# Fitting an antibody Fv to the surface of a glutaredoxin

A protein surface that mixes hydrophobic, polar and charged groups poses a problem of balance. A binder gains by covering nonpolar side chains, but every polar group it buries loses contact with water and needs a new partner. The target here, a glutaredoxin from Enterobacterales, presents such a surface, spread over helices, a strand and neighboring loops. The binder is an antibody Fv.

Target sequence: MQIFDKIKKQINNNHVILYMKGNPKNPQCGFSDRTVKIILFYKIKFTYIDVLKNPDIRKYLPKYANWPTFPQLWVNKELIGGYDILYTLHNNGQLKNILNFKNII

Starting design: VH: QVQLQQSGPELVRPGVSVKISCKGSGHDLTRSHIHWVRQSHVKSLEWIGVIYPRFGLANYNQRFKGKATMTVDKSSSTAYLELARLTSEDSAIYYCSRRLPPGEPYTAYWGQGTTLTVSS VL: DIMLTQSPLSLPVSLGDQASISCRSSQGLTDSFGDTMLEWYLQKPGQSPKLLIYKASDRASGVPDRFSGSGSGTDFILKISRVEAEDLGVYYCFQMFRMPYTFGGGTKLEIK

In silico complex, binder last:
Amino acid sequence: MQIFDKIKKQINNNHVILYMKGNPKNPQCGFSDRTVKIILFYKIKFTYIDVLKNPDIRKYLPKYANWPTFPQLWVNKELIGGYDILYTLHNNGQLKNILNFKNII
Amino acid sequence: QVQLQQSGPELVRPGVSVKISCKGSGHDLTRSHIHWVRQSHVKSLEWIGVIYPRFGLANYNQRFKGKATMTVDKSSSTAYLELARLTSEDSAIYYCSRRLPPGEPYTAYWGQGTTLTVSS
Amino acid sequence: DIMLTQSPLSLPVSLGDQASISCRSSQGLTDSFGDTMLEWYLQKPGQSPKLLIYKASDRASGVPDRFSGSGSGTDFILKISRVEAEDLGVYYCFQMFRMPYTFGGGTKLEIK
């Protein structure tokens, strides 16, 4: 399976998917740590991919997404952003509606 | 290097609208938060709002709702601020500003400013 | 809206002096991660504002270490340890804690 097809399937099959350095219990960079803590605040189910353990995804997701950095949060097949965008959306009350499964369907 | 180039000065009559542009070069502006700020002699610096170009979302200072409209043209990497029903109180220098994404040094880039003069 | 009150409005100095500029917020600016969302800008005559300090105390890239920011809660200070001619202009504090984001009224640093 070509790497872009793999990435596309991951995004399509997981309503909320976070590409991060490390995992939610053991984040490996400060931006991944803060991002996952924001997401956990909402107590929703989500999938994560540790890009340090998936070097093909780390290399090619930035090209697929046209977005150069990690973490990357994808919701309903759309890139929402990384830490700075999620922080701003969270802090001004907009992130709950983006993450809400009832509104995304 | 990131540079923000704004459109030139505007002299307009009251009651009309004006559209100020902010074009990024050396970087894709649509990957950034774009803030608009104005500076007048009376109120000094005032934050107008922020637009998130990838998502088309905008947050306005309530004082500018109905006055200001922020948009982005993704194809030209250009942000716009439209100001409606202008009065002499809207005479100011208008700035666009962007912040770098995470993983870059913390900084803010500012355009050179666009002077708007609304004749009385 | 969060009000930021700067003092003094004008600060005359001689080159080489220490300068202190105060910014008082109507409410605390510390987020849930412990970051204080206050910034300092310098606007030189005829120029756009330039970021000096973020998170109350962190210097932006390329800013000389003679600039230091301090404070938490509601009271913030920008210090310049030895004023140079390039430091003259108007200083603004700015909060990015809660929308609408707001600026202080400015403090003009000028030669005696």

All structures and changes in binding described here are computed predictions, not measurements.

Binder residues carry the prefix H: for the heavy chain or L: for the light chain, and target residues have no prefix. Numbering is sequential along each chain and follows no antibody scheme. Each mutant is made from, and compared with, the template, meaning the best design so far.

## H:N59D

When H:N59D is modeled, the complex is strongly destabilized. In CDR-H2 of the template, H:N59 hydrogen bonds to the target's N92 and Q94, but the mutant cannot be placed reliably on the target. Aspartate is about the size of asparagine, yet it is charged and cannot donate a hydrogen bond, and either difference may be responsible. The starting design remains the template.

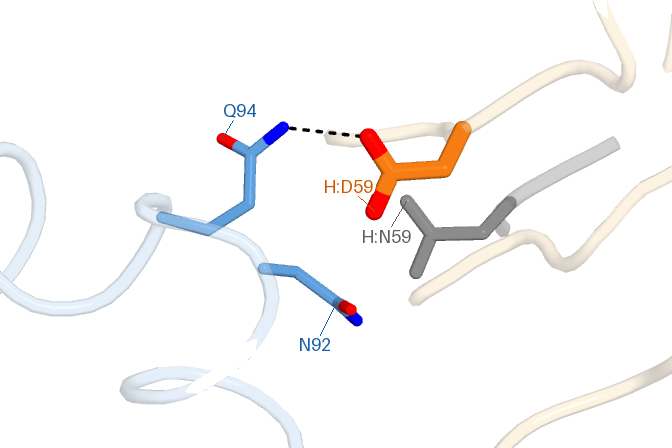
H:N59D near N92 and Q94, with the old side chain in gray, the new one in orange and target residues in blue. Here and below, any dashes link polar atoms that lie close in one sampled model; the text follows the consensus of the predictions, so the two can differ.

## H:P102R

Introduced into the binder, H:P102R leaves predicted affinity about the same. The CDR-H3 proline rests against F31 and D84. Arginine keeps only the F31 contact and forms no salt bridge with D84, while H:R31 stops packing against N66. A nearby opposite charge evidently does not guarantee a gain, and the mutation is not kept.

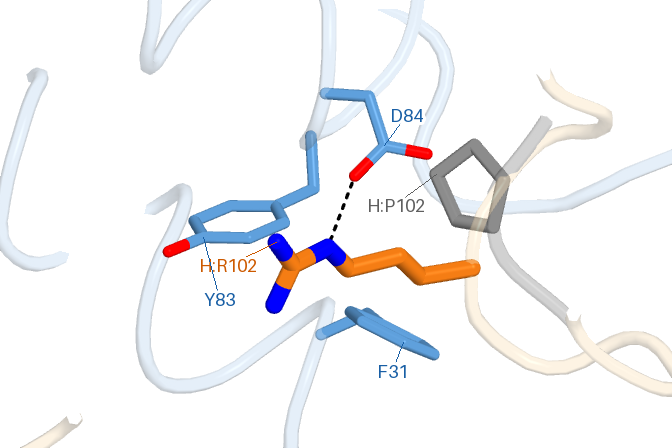
H:P102R beside the target's F31, Y83 and D84.

## L:K55W

For L:K55W, the prediction is much weaker binding. L:K55, in CDR-L2, lies close to the like charge of R34, so its removal might be expected to help. However, the mutant has no well-defined binding mode. Tryptophan may be too bulky here, though the contacts do not establish a cause. Lysine stays.

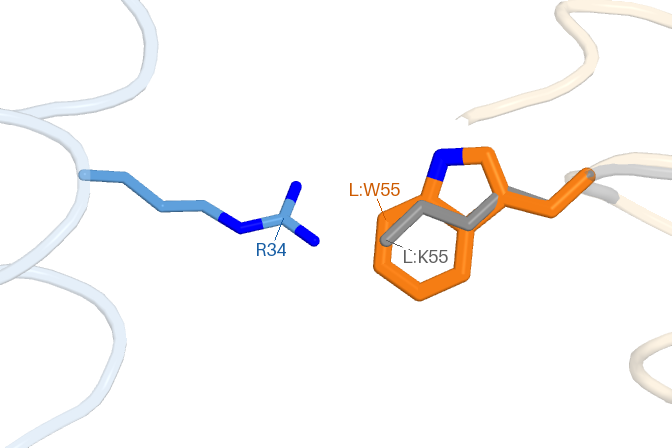
L:K55W near the target's R34, with the mutant superimposed on the template's pose.

## H:Y52I

Within the binder, H:Y52I sharply decreases predicted affinity. The CDR-H2 tyrosine lies against T88, and without it no dependable complex emerges. A shorter, branched isoleucine probably cannot fill the space of a flat ring. The template is unchanged.

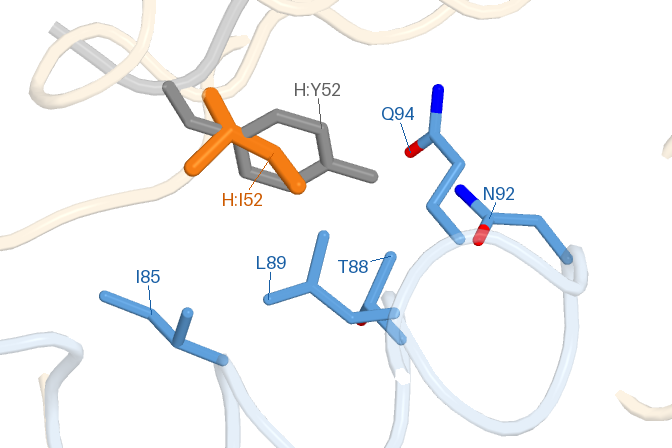
H:Y52I among the target's I85, T88, L89, N92 and Q94.

## H:R54K, L:D31P and L:F33L

In models of the complex, the mutant carrying H:R54K, L:D31P and L:F33L binds far less favorably than the template. H:R54 ordinarily hydrogen bonds to the A65 backbone and touches L79. In CDR-L1, L:D31 hydrogen bonds to Y87, while L:F33 covers R34, K37, I38 and Y87. The mutant's placement is uncertain, and the loss cannot be assigned to any one mutation. All three are discarded.

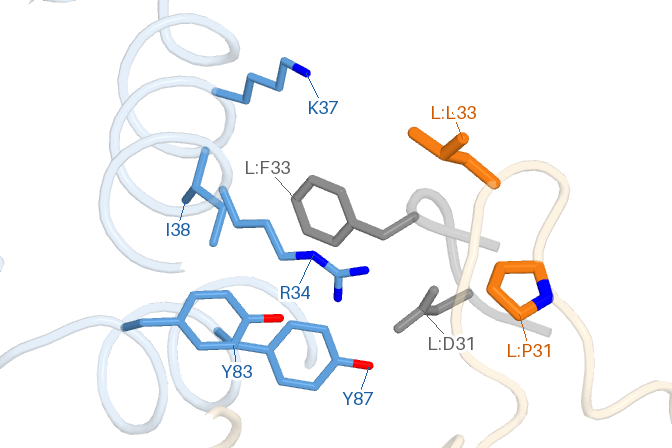
L:F33L and L:D31P, superimposed on the template's pose, near R34, K37, I38, Y83 and Y87.

## H:R54K, H:N59D and H:G103K

When H:R54K, H:N59D and H:G103K are introduced into the template, predicted binding declines steeply. The first two alter hydrogen-bonding side chains, and the third adds a long, charged one where glycine only grazes F31. No trustworthy arrangement results. H:N59D is damaging alone and could account for this, so little is learned about its companions. None is retained.

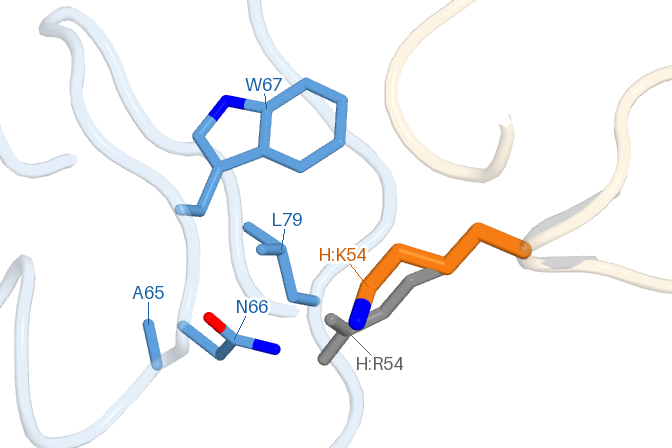
H:R54K, superimposed on the template's pose, near A65, N66, W67 and L79.

## H:H33F

When H:H33F is modeled, the complex is greatly stabilized. The CDR-H1 histidine contacts D84 and I85, whereas phenylalanine settles against I85, T88 and L89. This face of the helix is largely nonpolar, which plausibly favors a ring with no nitrogen atoms to desolvate.

The surroundings adjust as well. H:Y52 gains a hydrogen bond to the I80 backbone, H:R54 meets W67 and H:L57 meets Q94, although H:R31 loses its packing against N66 and L:F97 its backbone bond to N91. This mutant becomes the template.

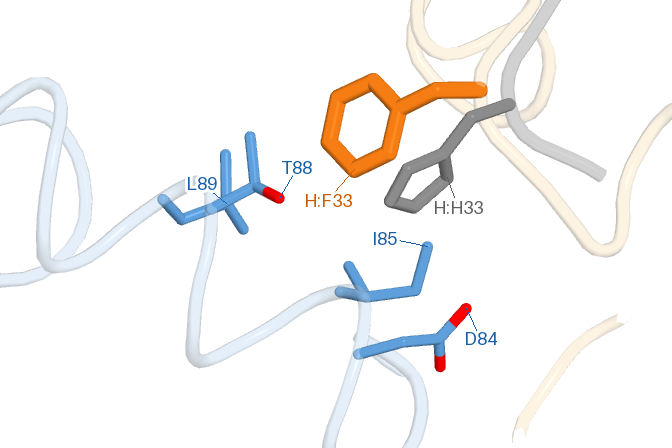
H:H33F against the target's D84, I85, T88 and L89.

## L:F33L

Introduced alone, L:F33L severely compromises predicted affinity. In the current template, the ring reaches Y83 as well as R34, K37, I38 and Y87. Leucine keeps the others but loses Y83. New contacts elsewhere, including hydrogen bonds from L:D35 to Y83 and from L:F97 to N91, do not compensate. The site seems to need the breadth of an aromatic ring, and phenylalanine stays.

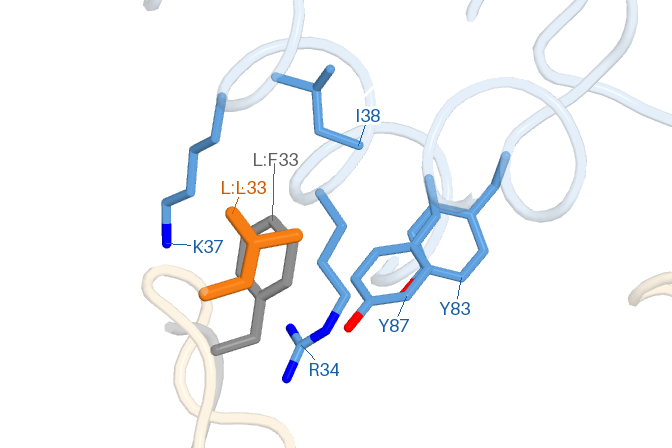
L:F33L among the target's R34, K37, I38, Y83 and Y87.

## H:F55L and L:M99V

For H:F55L together with L:M99V, predicted binding improves. In CDR-H2, leucine preserves the contact with I80 and gives up I104. In CDR-L3, valine only brushes N92, against which methionine packs.

Nearby, H:L57 moves from Q94 to I98, the H:A58 backbone hydrogen bonds to Q94, and H:N59 trades its hydrogen bond with N92 for packing. Smaller side chains may let CDR-H2 seat better, but their separate effects are unknown. Both mutations enter the template.

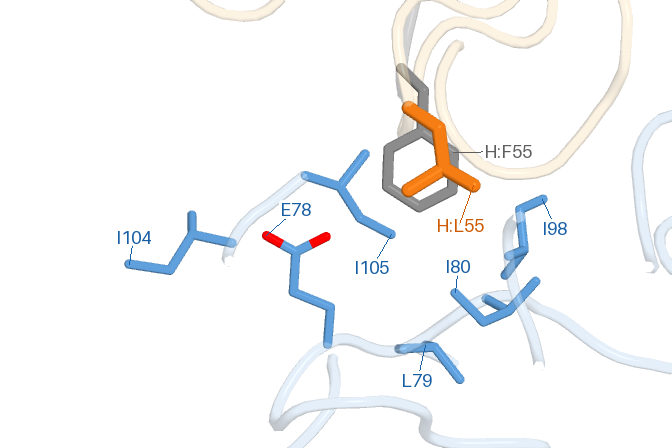
H:F55L with target residues including L79, I80, I98 and I104.

## H:L57V, H:P102E and L:M37I

Within the binder, H:L57V, H:P102E and L:M37I together increase predicted affinity. H:V57 contacts Q94 in place of I98, and L:I37 largely withdraws from Y87. The hydrogen bond from L:R98 to N91 is lost.

The most extensive change is in CDR-H3. Where proline touches only F31, glutamate also lies along G82, Y83 and D84. It hydrogen bonds to the backbone of Y83 and D84, and its own backbone bonds to D84. These target residues begin a helix, where exposed backbone NH groups commonly welcome a carboxylate, and this may outweigh repulsion from the D84 side chain. Glutamate is not tested alone, so the gain belongs to the set, which becomes the template.

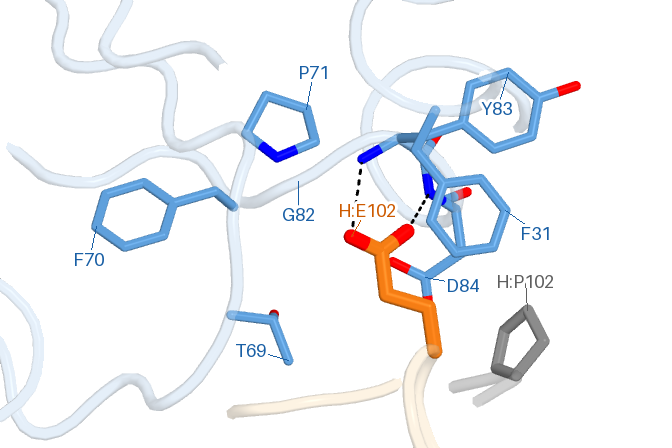
H:P102E with target residues including F31, G82, Y83 and D84.

## H:Y52D, H:L55V and H:P101S

In models of the complex, the mutant with H:Y52D, H:L55V and H:P101S binds much less favorably than the template. Aspartate loses tyrosine's hydrogen bond to the I80 backbone and scarcely reaches I85 and L89. H:V55 contacts I98 instead of I80, while H:S101 remains as peripheral as the proline. H:E102 also loses its packing against F31 and Y83. Exchanging a ring for a charge beside hydrophobic residues is a likely contributor, and the set is rejected.

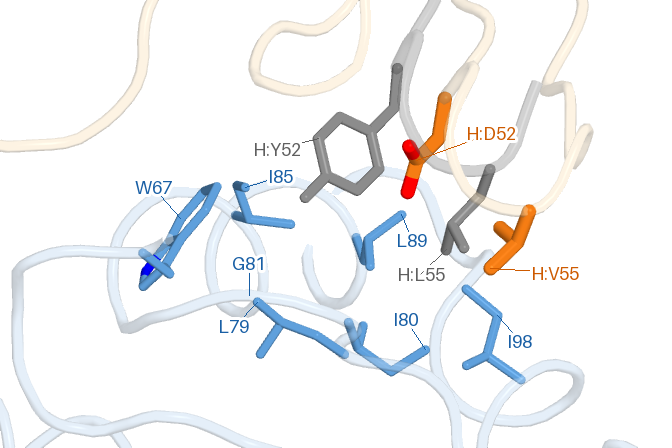
H:Y52D and H:L55V with target residues including I80, I85, L89 and I98.

## L:F97H

When L:F97H is introduced into the template, predicted binding holds about steady. This CDR-L3 residue hydrogen bonds to N91 through its backbone, which histidine does equally, probably explaining the tolerance. L:R98 regains its bond to N91 without clear benefit, and the template keeps phenylalanine.

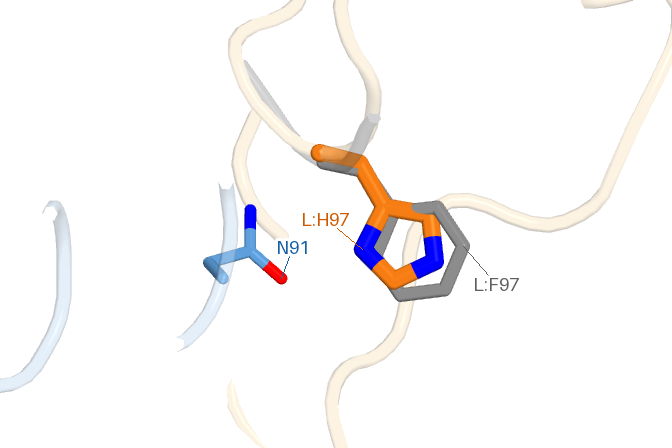
L:F97H beside the target's N91.

## L:F33W

When L:F33W is modeled, the stability of the complex is essentially unaffected. Tryptophan still covers R34, K37 and Y87, loses I38, and engages Y83 by a hydrogen bond in place of packing. Elsewhere, H:L55 picks up I98. Set beside the leucine result, this suggests that an aromatic side chain able to reach Y83 is what matters. The template is unchanged.

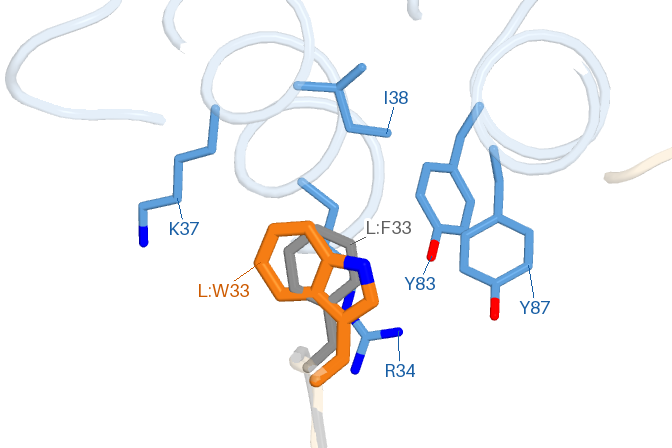
L:F33W among the target's R34, K37, I38, Y83 and Y87.

## H:Y52F and H:A58F

Introduced together, H:Y52F and H:A58F lower predicted affinity. H:F52 still lies against I85 but lacks the hydroxyl and loses the bond to the I80 backbone. H:F58 preserves alanine's backbone bond to Q94, and new hydrogen bonds link H:N59 to Q94 and L:R98 to N91. The missing hydroxyl is a plausible cause, although added bulk at H:58 cannot be excluded. Neither mutation is kept.

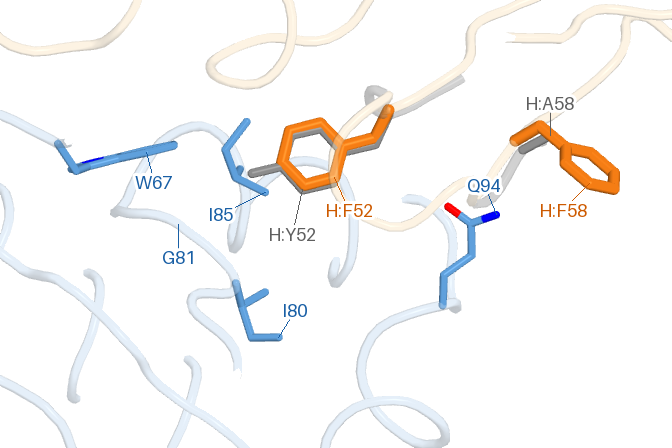
H:Y52F and H:A58F near the target's W67, I80, G81, I85 and Q94.

## H:R31I, L:F33E and L:Y101I

For H:R31I, L:F33E and L:Y101I combined, predicted binding worsens greatly. H:I31 keeps W67 but loses P68, and L:I101 forfeits tyrosine's hydrogen bond to N92. L:E33 forms a salt bridge with R34 while abandoning K37, I38, Y83 and Y87. The new ion pair apparently cannot repay these combined losses, and the mutant is discarded.

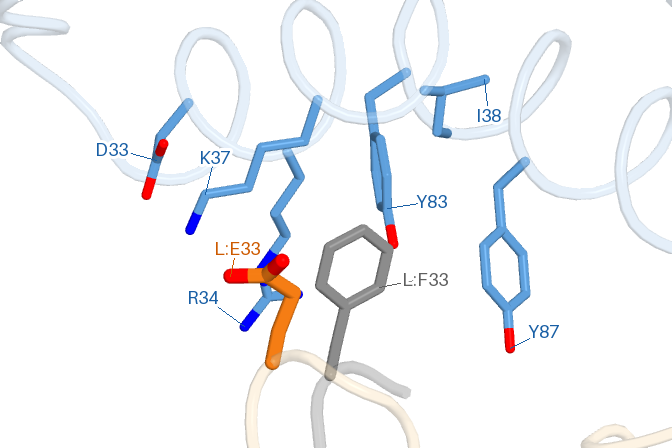
L:F33E among the target's D33, R34, K37, I38, Y83 and Y87.

## H:G56D, H:V57Y and H:E102R

Within the binder, H:G56D, H:V57Y and H:E102R decrease predicted affinity. Neither residue at H:56 makes a lasting target contact, and H:Y57 touches L89 as well as Q94. H:R102 merely skims F31, giving up glutamate's bonds at the start of the helix. Elsewhere, H:R31 gains hydrogen bonds to N66, but H:R54 leaves L79 and H:A58 loses its bond to Q94. The result is consistent with a useful role for glutamate without isolating it. The template stands.

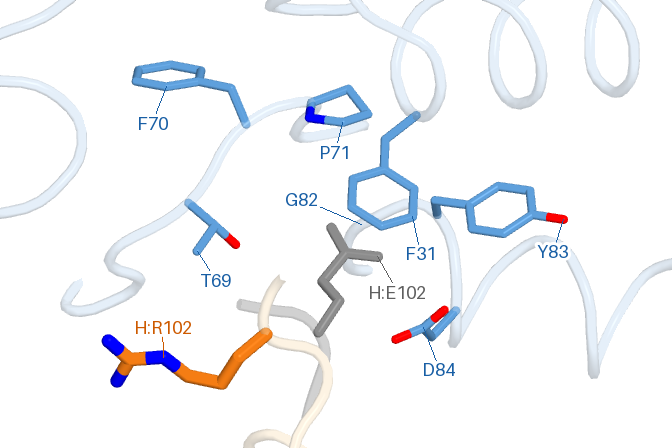
H:E102R with target residues including F31, G82, Y83 and D84.

## H:F33T and L:Y101L

In models of the complex, the mutant with H:F33T and L:Y101L binds far less favorably than the template. Threonine hardly reaches I85 and loses the ring's contacts with T88 and L89, while leucine cannot reproduce tyrosine's hydrogen bond to N92. Either loss may contribute, and neither mutation is adopted.

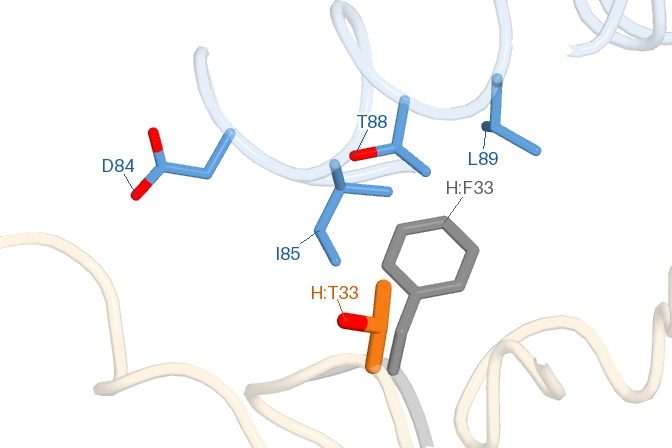
H:F33T against the target's D84, I85, T88 and L89.

## The resulting design

The best design carries H:H33F, H:F55L, H:L57V, H:P102E, L:M37I and L:M99V. It is predicted to bind far better than the starting design, and its interface is modeled with confidence.

Final design: VH: QVQLQQSGPELVRPGVSVKISCKGSGHDLTRSFIHWVRQSHVKSLEWIGVIYPRLGVANYNQRFKGKATMTVDKSSSTAYLELARLTSEDSAIYYCSRRLPEGEPYTAYWGQGTTLTVSS VL: DIMLTQSPLSLPVSLGDQASISCRSSQGLTDSFGDTILEWYLQKPGQSPKLLIYKASDRASGVPDRFSGSGSGTDFILKISRVEAEDLGVYYCFQMFRVPYTFGGGTKLEIK

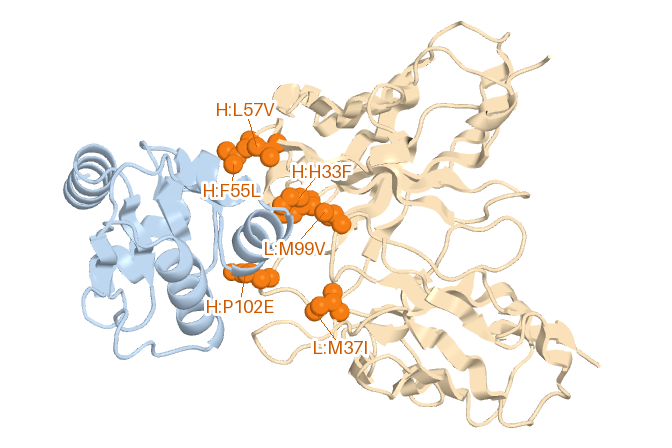
The final complex, with the target in pale blue, the binder in pale orange and side chains that differ from the start as orange spheres.

## What this target asks of a binder

The predictions favor an interface built on aromatic side chains. Phenylalanine at H:33 covers I85, T88 and L89 and is the only improvement traced to a single mutation. Tyrosine at H:52 combines packing against I85 with a hydrogen bond to the I80 backbone. Phenylalanine or tryptophan at L:33 spans the patch formed by R34, K37, Y83 and Y87.

Around these rings, the predictions favor neutral asparagine over aspartate at H:59, beside N92. On the weaker evidence of combined mutations, they also favor glutamate at H:102 against the backbone of Y83 and D84, tyrosine at L:101 bonded to N92, and modest aliphatic side chains at H:55 and H:57. L:97, which binds through its backbone, accepts histidine as well as phenylalanine.

The models disfavor replacing the principal rings with smaller or charged side chains. They also caution against reasoning from charge alone: arginine near D84 brings no gain, tryptophan in place of L:K55 is costly despite removing a like charge, and glutamate can sit beside D84 when the target's backbone offers it hydrogen bonds.